# A nanobody against a Legionella winged helix-turn-helix protein

The nanobody covers a patch of strands, with adjoining helix and loop residues, on a winged helix-turn-helix domain-containing protein from Legionella. The patch mixes acidic side chains, an arginine, tyrosines and a proline.

Target sequence: MKKKNSPDSLGNPPKNSQGYSNLKPNQRARILKAFKINPRLSTFTLRKMGIVSPAPRIGELREFHEIDTEWTDEADENGVMHHIALYVYYGKKSDLEGN

Starting nanobody: EVQLLESGGGLVQPGGSLRLSCAASGRTSGLRSMAWFRQAPGKERELVSEIVRIGAIAYADSVKGRFTISRDNSKNTLYLQMNSLKPEDTAVYYCNAREFISGILVEYWGQGTLVTVSS

Predicted starting complex, target first:
Amino acid sequence: MKKKNSPDSLGNPPKNSQGYSNLKPNQRARILKAFKINPRLSTFTLRKMGIVSPAPRIGELREFHEIDTEWTDEADENGVMHHIALYVYYGKKSDLEGN
Amino acid sequence: EVQLLESGGGLVQPGGSLRLSCAASGRTSGLRSMAWFRQAPGKERELVSEIVRIGAIAYADSVKGRFTISRDNSKNTLYLQMNSLKPEDTAVYYCNAREFISGILVEYWGQGTLVTVSS
Repeated sequence: MKKKNSPDSLGNPPKNSQGYSNLKPNQRARILKAFKINPRLSTFTLRKMGIVSPAPRIGELREFHEIDTEWTDEADENGVMHHIALYVYYGKKSDLEGN
Repeated sequence: EVQLLESGGGLVQPGGSLRLSCAASGRTSGLRSMAWFRQAPGKERELVSEIVRIGAIAYADSVKGRFTISRDNSKNTLYLQMNSLKPEDTAVYYCNAREFISGILVEYWGQGTLVTVSS
């Protein structure tokens, strides 16, 4: 069964659960962890990870991180092509400046 | 200013292997990433693989498992090991490097090296 890329298919955000939080800091941390594995993440990939609104989260991350936006064509789960954002991660600004 | 010089292209049979090299020279300490792109006749240039300075690597789906990108920082050289080559891998392969200058993305491109996969 190759559904959903999320290991715990519950990837559905905000429930009444107290044990797990899809708060913005947790979403930003998940994005950064994913970027360290694959520096190119599209809007669709981020949404599949439970990041409901990728653009604002990326905007927040840009304060301390170098992230560029490119555009790419991707099919949604129904096969329909969309022209969407592709975010490219280069690292923390402080690390890149410090050499 | 950064200059990129590719080498290693050539003619190879399907199933064969090639290793591309890209020597970077000039002020390379600020580079944020290096990458390989390719352009087949009549097609748009596409990303093949990218390695960012922090070590994260991206591959195009069409090359995953067959191509390996690596960088030797002591030689300022980017490599692309291409195994299990297919005719659809035929293209001019371009080395790319990126940095940010005053917040603006600056790209550098090599002149390309031709890879032909043909029986």

Every structure and outcome here is computed, with no affinity measurement behind it. Numbering runs sequentially along each chain, rather than by an antibody scheme. All mutations are in the nanobody, and each design is built on and compared with the template, the best design so far.

## I54R

What does I54R do in CDR2? It is predicted to destabilize the complex. The isoleucine rests against target Y89, whereas the arginine forms a salt bridge with target D95. An exposed ion pair may not repay the lost hydrophobic contact in this setting. The starting design remains the template.

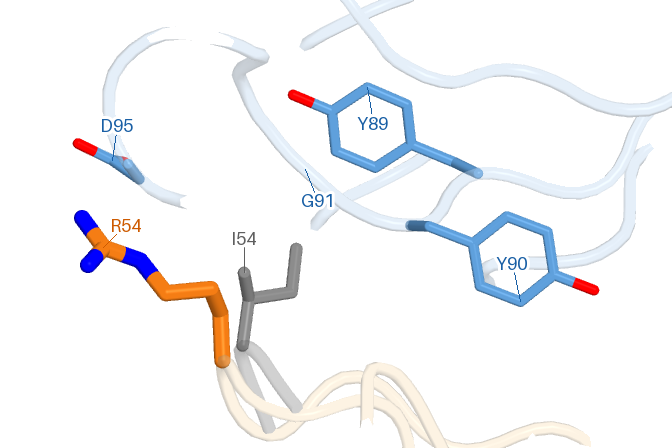
I54R beside target Y89 and D95, with the old side chain gray, the new one orange and target residues blue. Throughout, dashed lines are the polar contacts of just the one model drawn; the description keeps to bonds found in a majority of the models.

## E50Q and I54R

How does I54R fare alongside E50Q, also in CDR2? The pair is predicted to stabilize the complex and becomes the template. R54 again reaches target D95, while Q50 hydrogen-bonds to target R40 in place of the glutamate's salt bridge. Only E50Q separates this design from the previous one, so it accounts for the difference. Perhaps a neutral amide is cheaper to bury here than a charge.

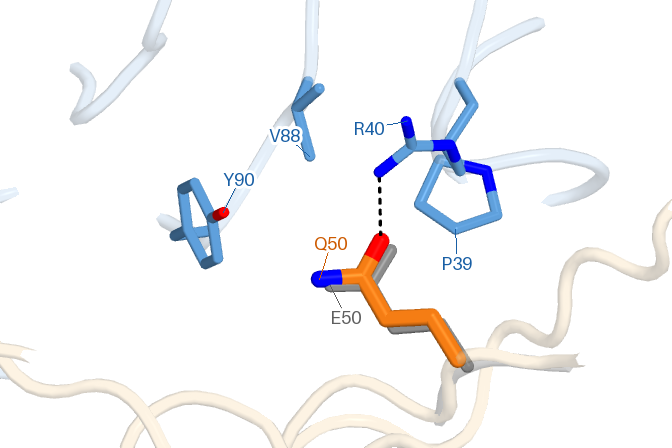
E50Q with target P39, R40, V88 and Y90.

## R32L

What follows from R32L in CDR1? A large destabilization is predicted. Leucine keeps the arginine's contacts with target Y90 and L96 but cannot form its salt bridge with E66, which suggests that the charge matters.

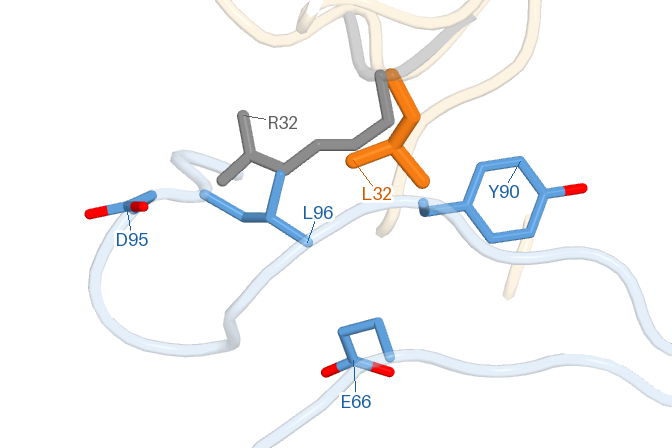
R32L near target E66, Y90 and L96.

## F100L

How does the complex respond to F100L in CDR3? It is predicted to be much less stable. Phenylalanine lies against target E66 and Y90, while leucine only grazes E66. Nanobody V52 gains contact with Y90, but nanobody R98 no longer rests against that ring. The shorter, branched side chain may fit this space poorly.

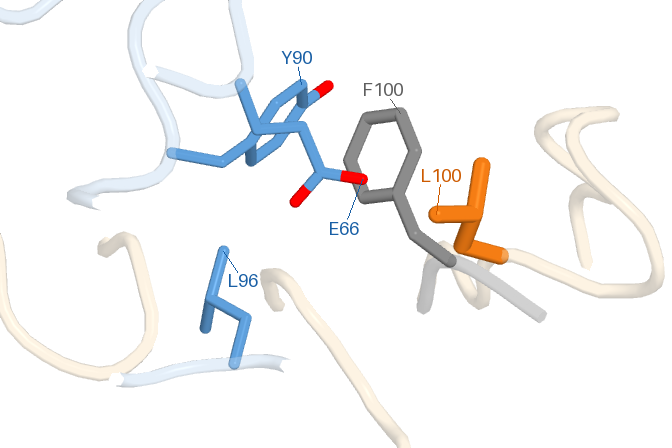
F100L with target E66, Y90 and L96.

## S29P and F100M

What about S29P in CDR1 with F100M? Together they are predicted to destabilize the complex. P29 brushes target N99, where serine had no lasting contact, and M100 loses target Y90 and only skims E66. Nanobody V52 and L105 gain contact with Y90 as S33 and R98 stop resting on it, and nanobody R53 settles against N99. The two mutations' effects cannot be separated here.

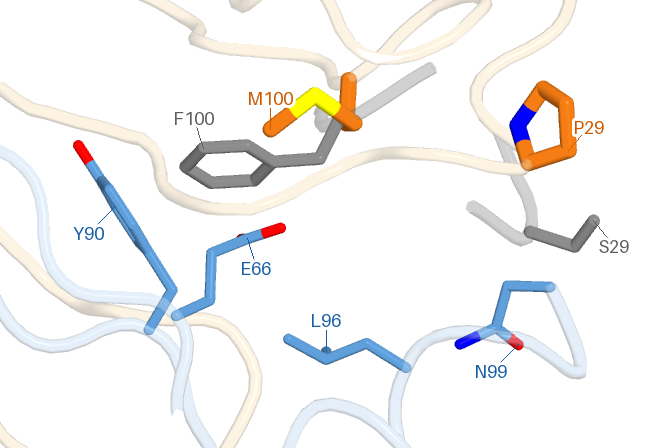
F100M and S29P with target E66, Y90, L96 and N99.

## A56K, A58E and R98F

What happens when A56K and A58E in CDR2 join R98F in CDR3? The prediction is strong destabilization, and the nanobody sits differently. K56 trades target P39 for a salt bridge with D95, and E58 loses the alanine's contacts with P39 and R40. F98 touches target Y90 and L96 but lacks the arginine's salt bridge to E70 and hydrogen bond to Y90. Any of these losses could contribute.

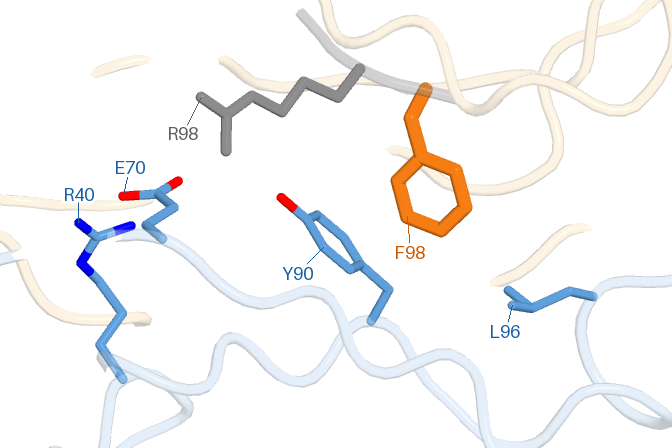
R98F with target R40, E70, Y90 and L96.

## S29P, R53V and A56S

How does S29P do with the CDR2 mutations R53V and A56S? This design is predicted to stabilize the complex, and all three mutations enter the template. S56 leaves target P39, hydrogen-bonds to the backbone of F35 and touches K36 and I37. V53 gives up the arginine's hydrogen bond to the target N99 backbone, P29 brushes N99, and nanobody V52 gains contact with target Y90. The serine's hydrogen bond is a plausible contributor, though no design isolates it.

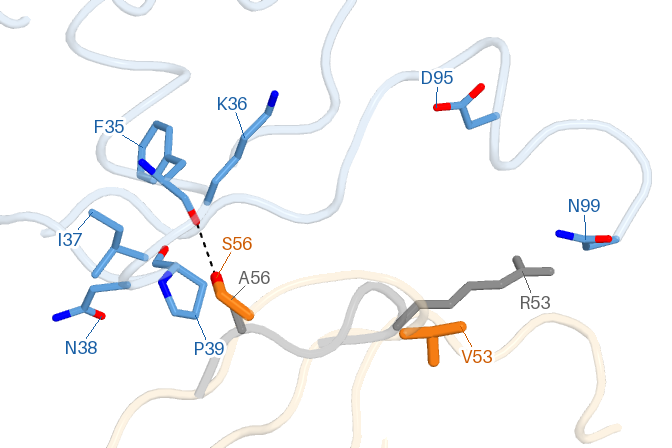
A56S and R53V with target F35, K36, I37, P39 and N99.

## V52A

What is the effect of V52A in CDR2? It is predicted to destabilize the complex severely, and no reliable binding geometry emerges. Valine spans target P39 and Y90, so removing two methyl groups probably leaves a gap between those rings.

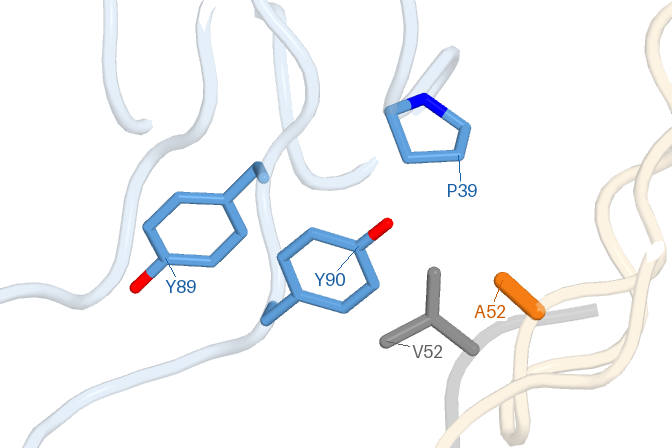
V52A with target P39, Y89 and Y90.

## A58W

What does A58W change? Predicted stability stays about the same, and the template keeps alanine. Tryptophan touches the same target residues, P39 and R40, so the position seems to have room for bulk without rewarding it.

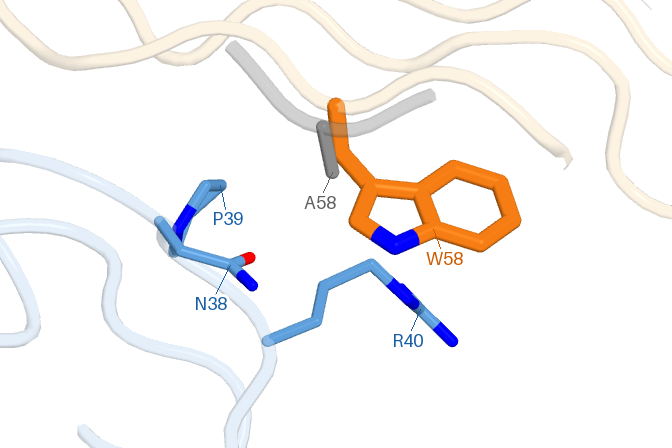
A58W beside target N38, P39 and R40.

## S33G and Q50F

Where does S33G in CDR1 lead when combined with Q50F? The complex is predicted to lose stability. F50 contacts target P39, R40, V88 and Y90 but gives up the hydrogen bond to R40, and G33 retains little of the serine's contact with Y90. Nanobody R32 gains a hydrogen bond to the target L96 backbone, and nanobody S56 shifts from I37 to P39. The added hydrophobic contact apparently fails to offset the losses.

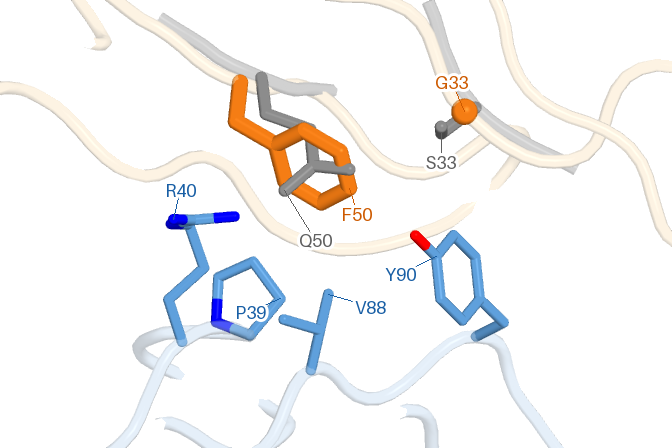
Q50F and S33G with target P39, R40, V88 and Y90.

## F100M

What does F100M do by itself on the current template? It is predicted to stabilize the complex and is carried forward. Methionine keeps target E66 but releases Y90, as does nanobody S33 for the most part. Nanobody L105 now rests on target D68 and Y90, and R54 on target L96.

The earlier design with P29 and M100 lacked V53 and S56, and its methionine only skimmed E66. The benefit therefore seems to depend on the surrounding residues.

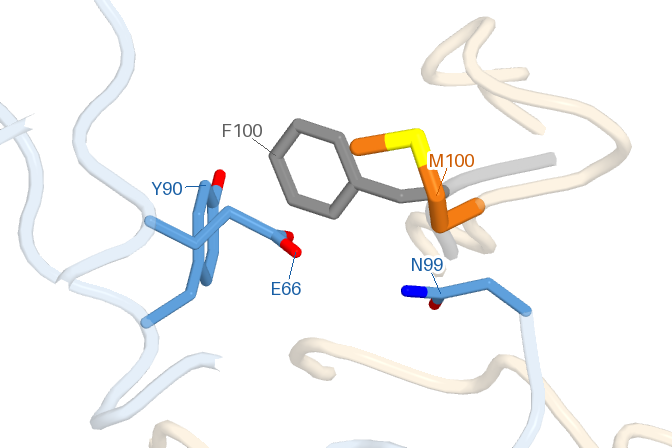
F100M with target E66, Y90 and N99.

## S33K, R98D and S102T

What comes of S33K with R98D and S102T in CDR3? Strong destabilization is predicted, with no dependable placement of the nanobody. In the template, S33 and S102 lightly touch target Y90 and N99, respectively, while R98 bonds to E70 and Y90. Aspartate could repel E70 and lysine could crowd Y90, but neither is tested alone.

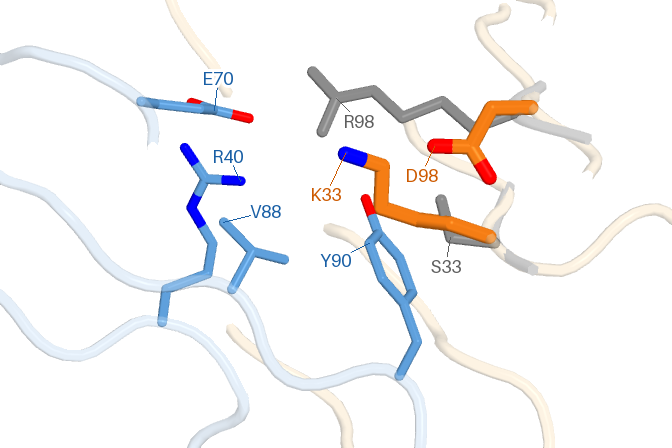
R98D and S33K laid onto the template's pose, with target R40, E70, V88 and Y90.

## P29L, V52T and R98L

How do P29L, V52T and R98L fare together? They are predicted to destabilize the complex greatly, leaving its arrangement uncertain. P29 has no lasting target contact to lose. Threonine would bring a hydroxyl to the hydrophobic contact with target P39 and Y90, and L98 could form neither of the arginine's bonds to E70 and Y90. Either change could be responsible.

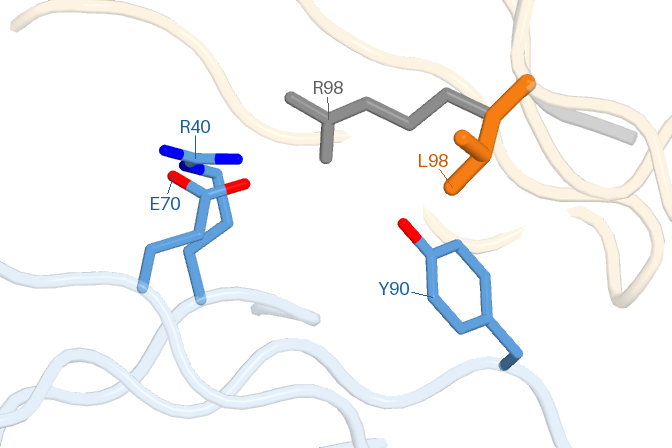
R98L laid onto the template's pose, with target R40, E70 and Y90.

## M100S

What does M100S do? The mutation is predicted to destabilize the complex. Methionine lies along target E66, whereas serine makes no persistent target contact, probably because it is too short.

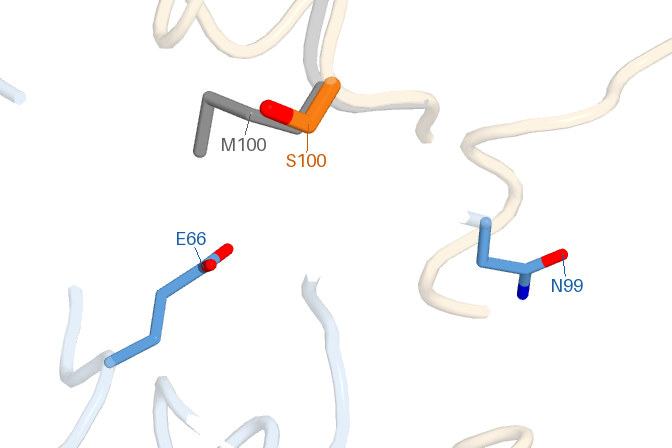
M100S with target E66 and N99.

## G30P, R32L and R98A

What results from G30P in CDR1 together with R32L and R98A? A much less stable complex is predicted. L32 keeps target Y90 and L96 but loses the bonds to E66 and N99, and A98 loses touch with the target. Position 30 swaps a glancing contact with target G98 for one with N99. Nanobody S33 regains Y90, while R54 leaves L96. Losing both arginines' salt bridges is a likely cause, and R32L was already costly alone.

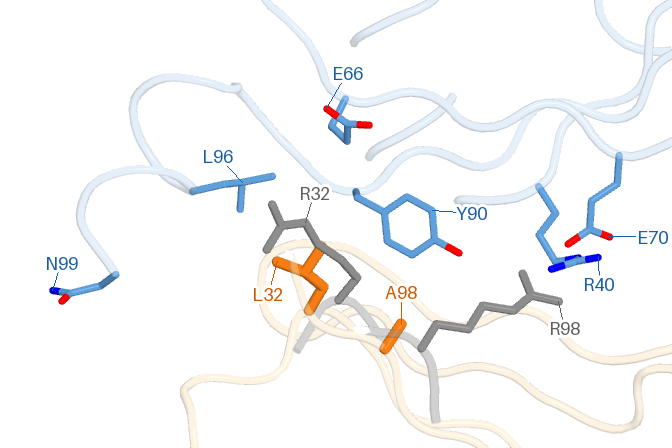
R32L and R98A with target R40, E66, E70, Y90, L96 and N99.

## S33T and R98K

How does the complex take S33T and R98K? The pair is predicted to destabilize it sharply, and the nanobody finds no convincing position. Lysine keeps the charge but may not reach both target E70 and Y90 as arginine's guanidinium group does. Alternatively, threonine's extra methyl group may crowd Y90.

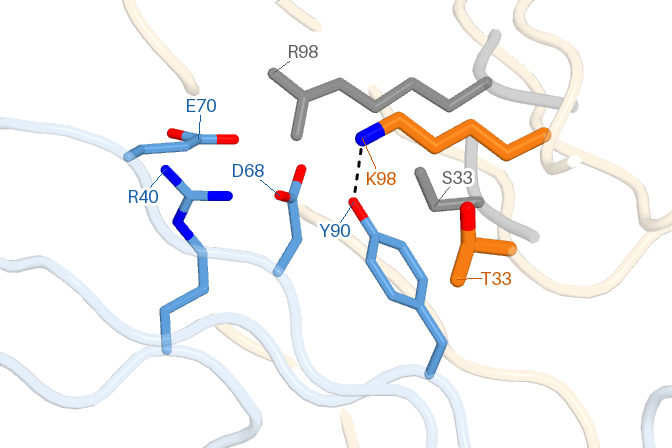
R98K and S33T with target R40, D68, E70 and Y90.

## R32H

What happens with R32H? Predicted stability falls steeply, and the binding geometry becomes unreliable. Arginine pairs with target E66, hydrogen-bonds to N99 and lies against Y90 and L96. Histidine is shorter and mostly uncharged, so, like leucine, it probably cannot supply the salt bridge.

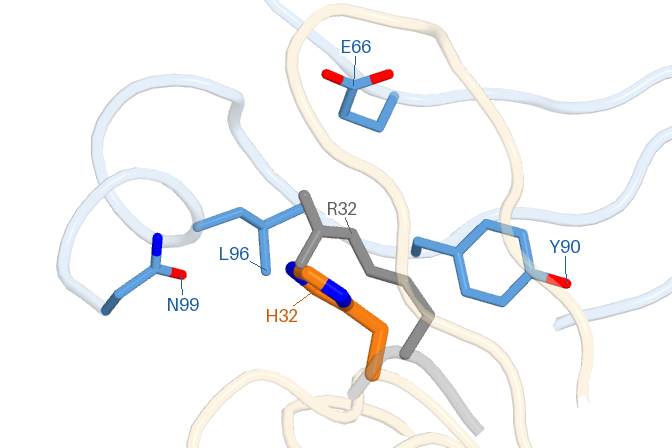
R32H with target E66, Y90, L96 and N99.

## S33Y

What effect does S33Y have? It is predicted to destabilize the complex heavily, with no trustworthy docking arrangement. Serine sits just within reach of target Y90, and there may be no room for a second ring.

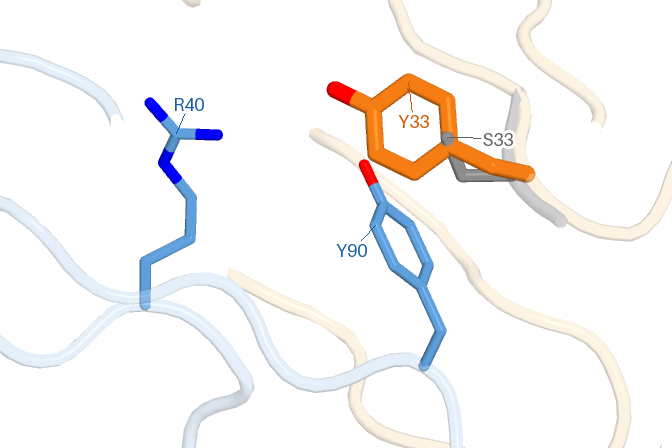
S33Y laid onto the template's pose, with target R40 and Y90.

## L105D

What does L105D do in CDR3? The predicted result is a large destabilization. Leucine covers target D68 and Y90, whereas aspartate loses that contact and puts a negative charge near D68. Nanobody R32 gains a salt bridge with D68 but leaves L96, and M100 leaves E66. Nanobody R54 comes to rest on D95, and R98 is no longer close to R40. Repulsion and lost hydrophobic contact probably both contribute.

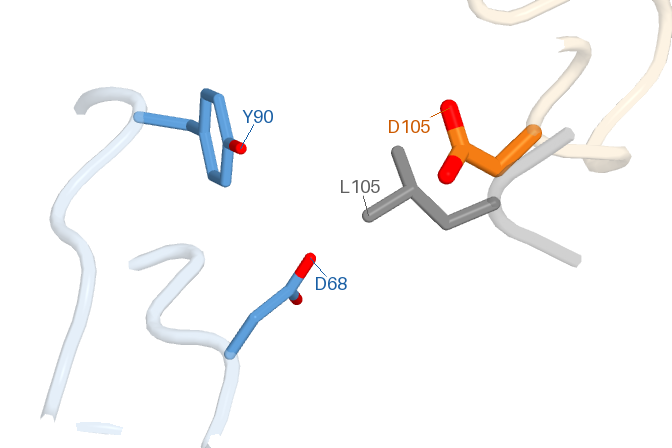
L105D with target D68 and Y90.

## The final design

The best design carries S29P, E50Q, R53V, I54R, A56S and F100M. It is predicted to form a far more stable complex than the starting nanobody, with a confidently modelled interface.

Final sequence: EVQLLESGGGLVQPGGSLRLSCAASGRTPGLRSMAWFRQAPGKERELVSQIVVRGSIAYADSVKGRFTISRDNSKNTLYLQMNSLKPEDTAVYYCNAREMISGILVEYWGQGTLVTVSS

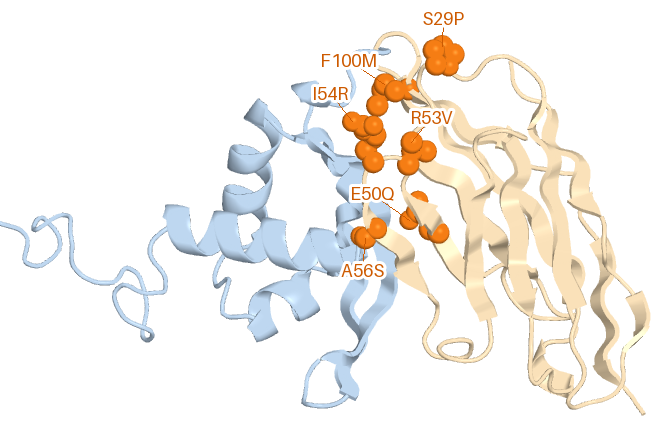
The final complex, with the target pale blue, the nanobody pale orange and side chains that differ from the start as orange spheres.

## What this target wants from a binder

The predictions favor surrounding target Y90 while pairing the nearby glutamates with arginines. Nanobody R32 meets E66, and R98 meets E70 and Y90 despite lying near target R40. Every design that replaces either arginine is predicted to be much less stable, although R98 is never mutated alone.

Hydrophobic side chains are favored at nanobody position 52, where valine spans target P39 and Y90, and at 105, where leucine covers D68 and Y90. Position 100 seems to need a long side chain against E66, with methionine preferred once V53 and S56 are present.

In the final model, neutral Q50 hydrogen-bonds to target R40, which framework L47 also touches, and S56 bonds to the F35 backbone. R54 rests on target L96, but it is favored only in designs that also replace E50. Position 58 accepts alanine or tryptophan.

The predictions argue against bulk at position 33, shrinking V52, leucine or serine at 100, and an acidic residue at 105. They also caution against judging a mutation by a new salt bridge alone, since its effect can depend on the rest of the interface.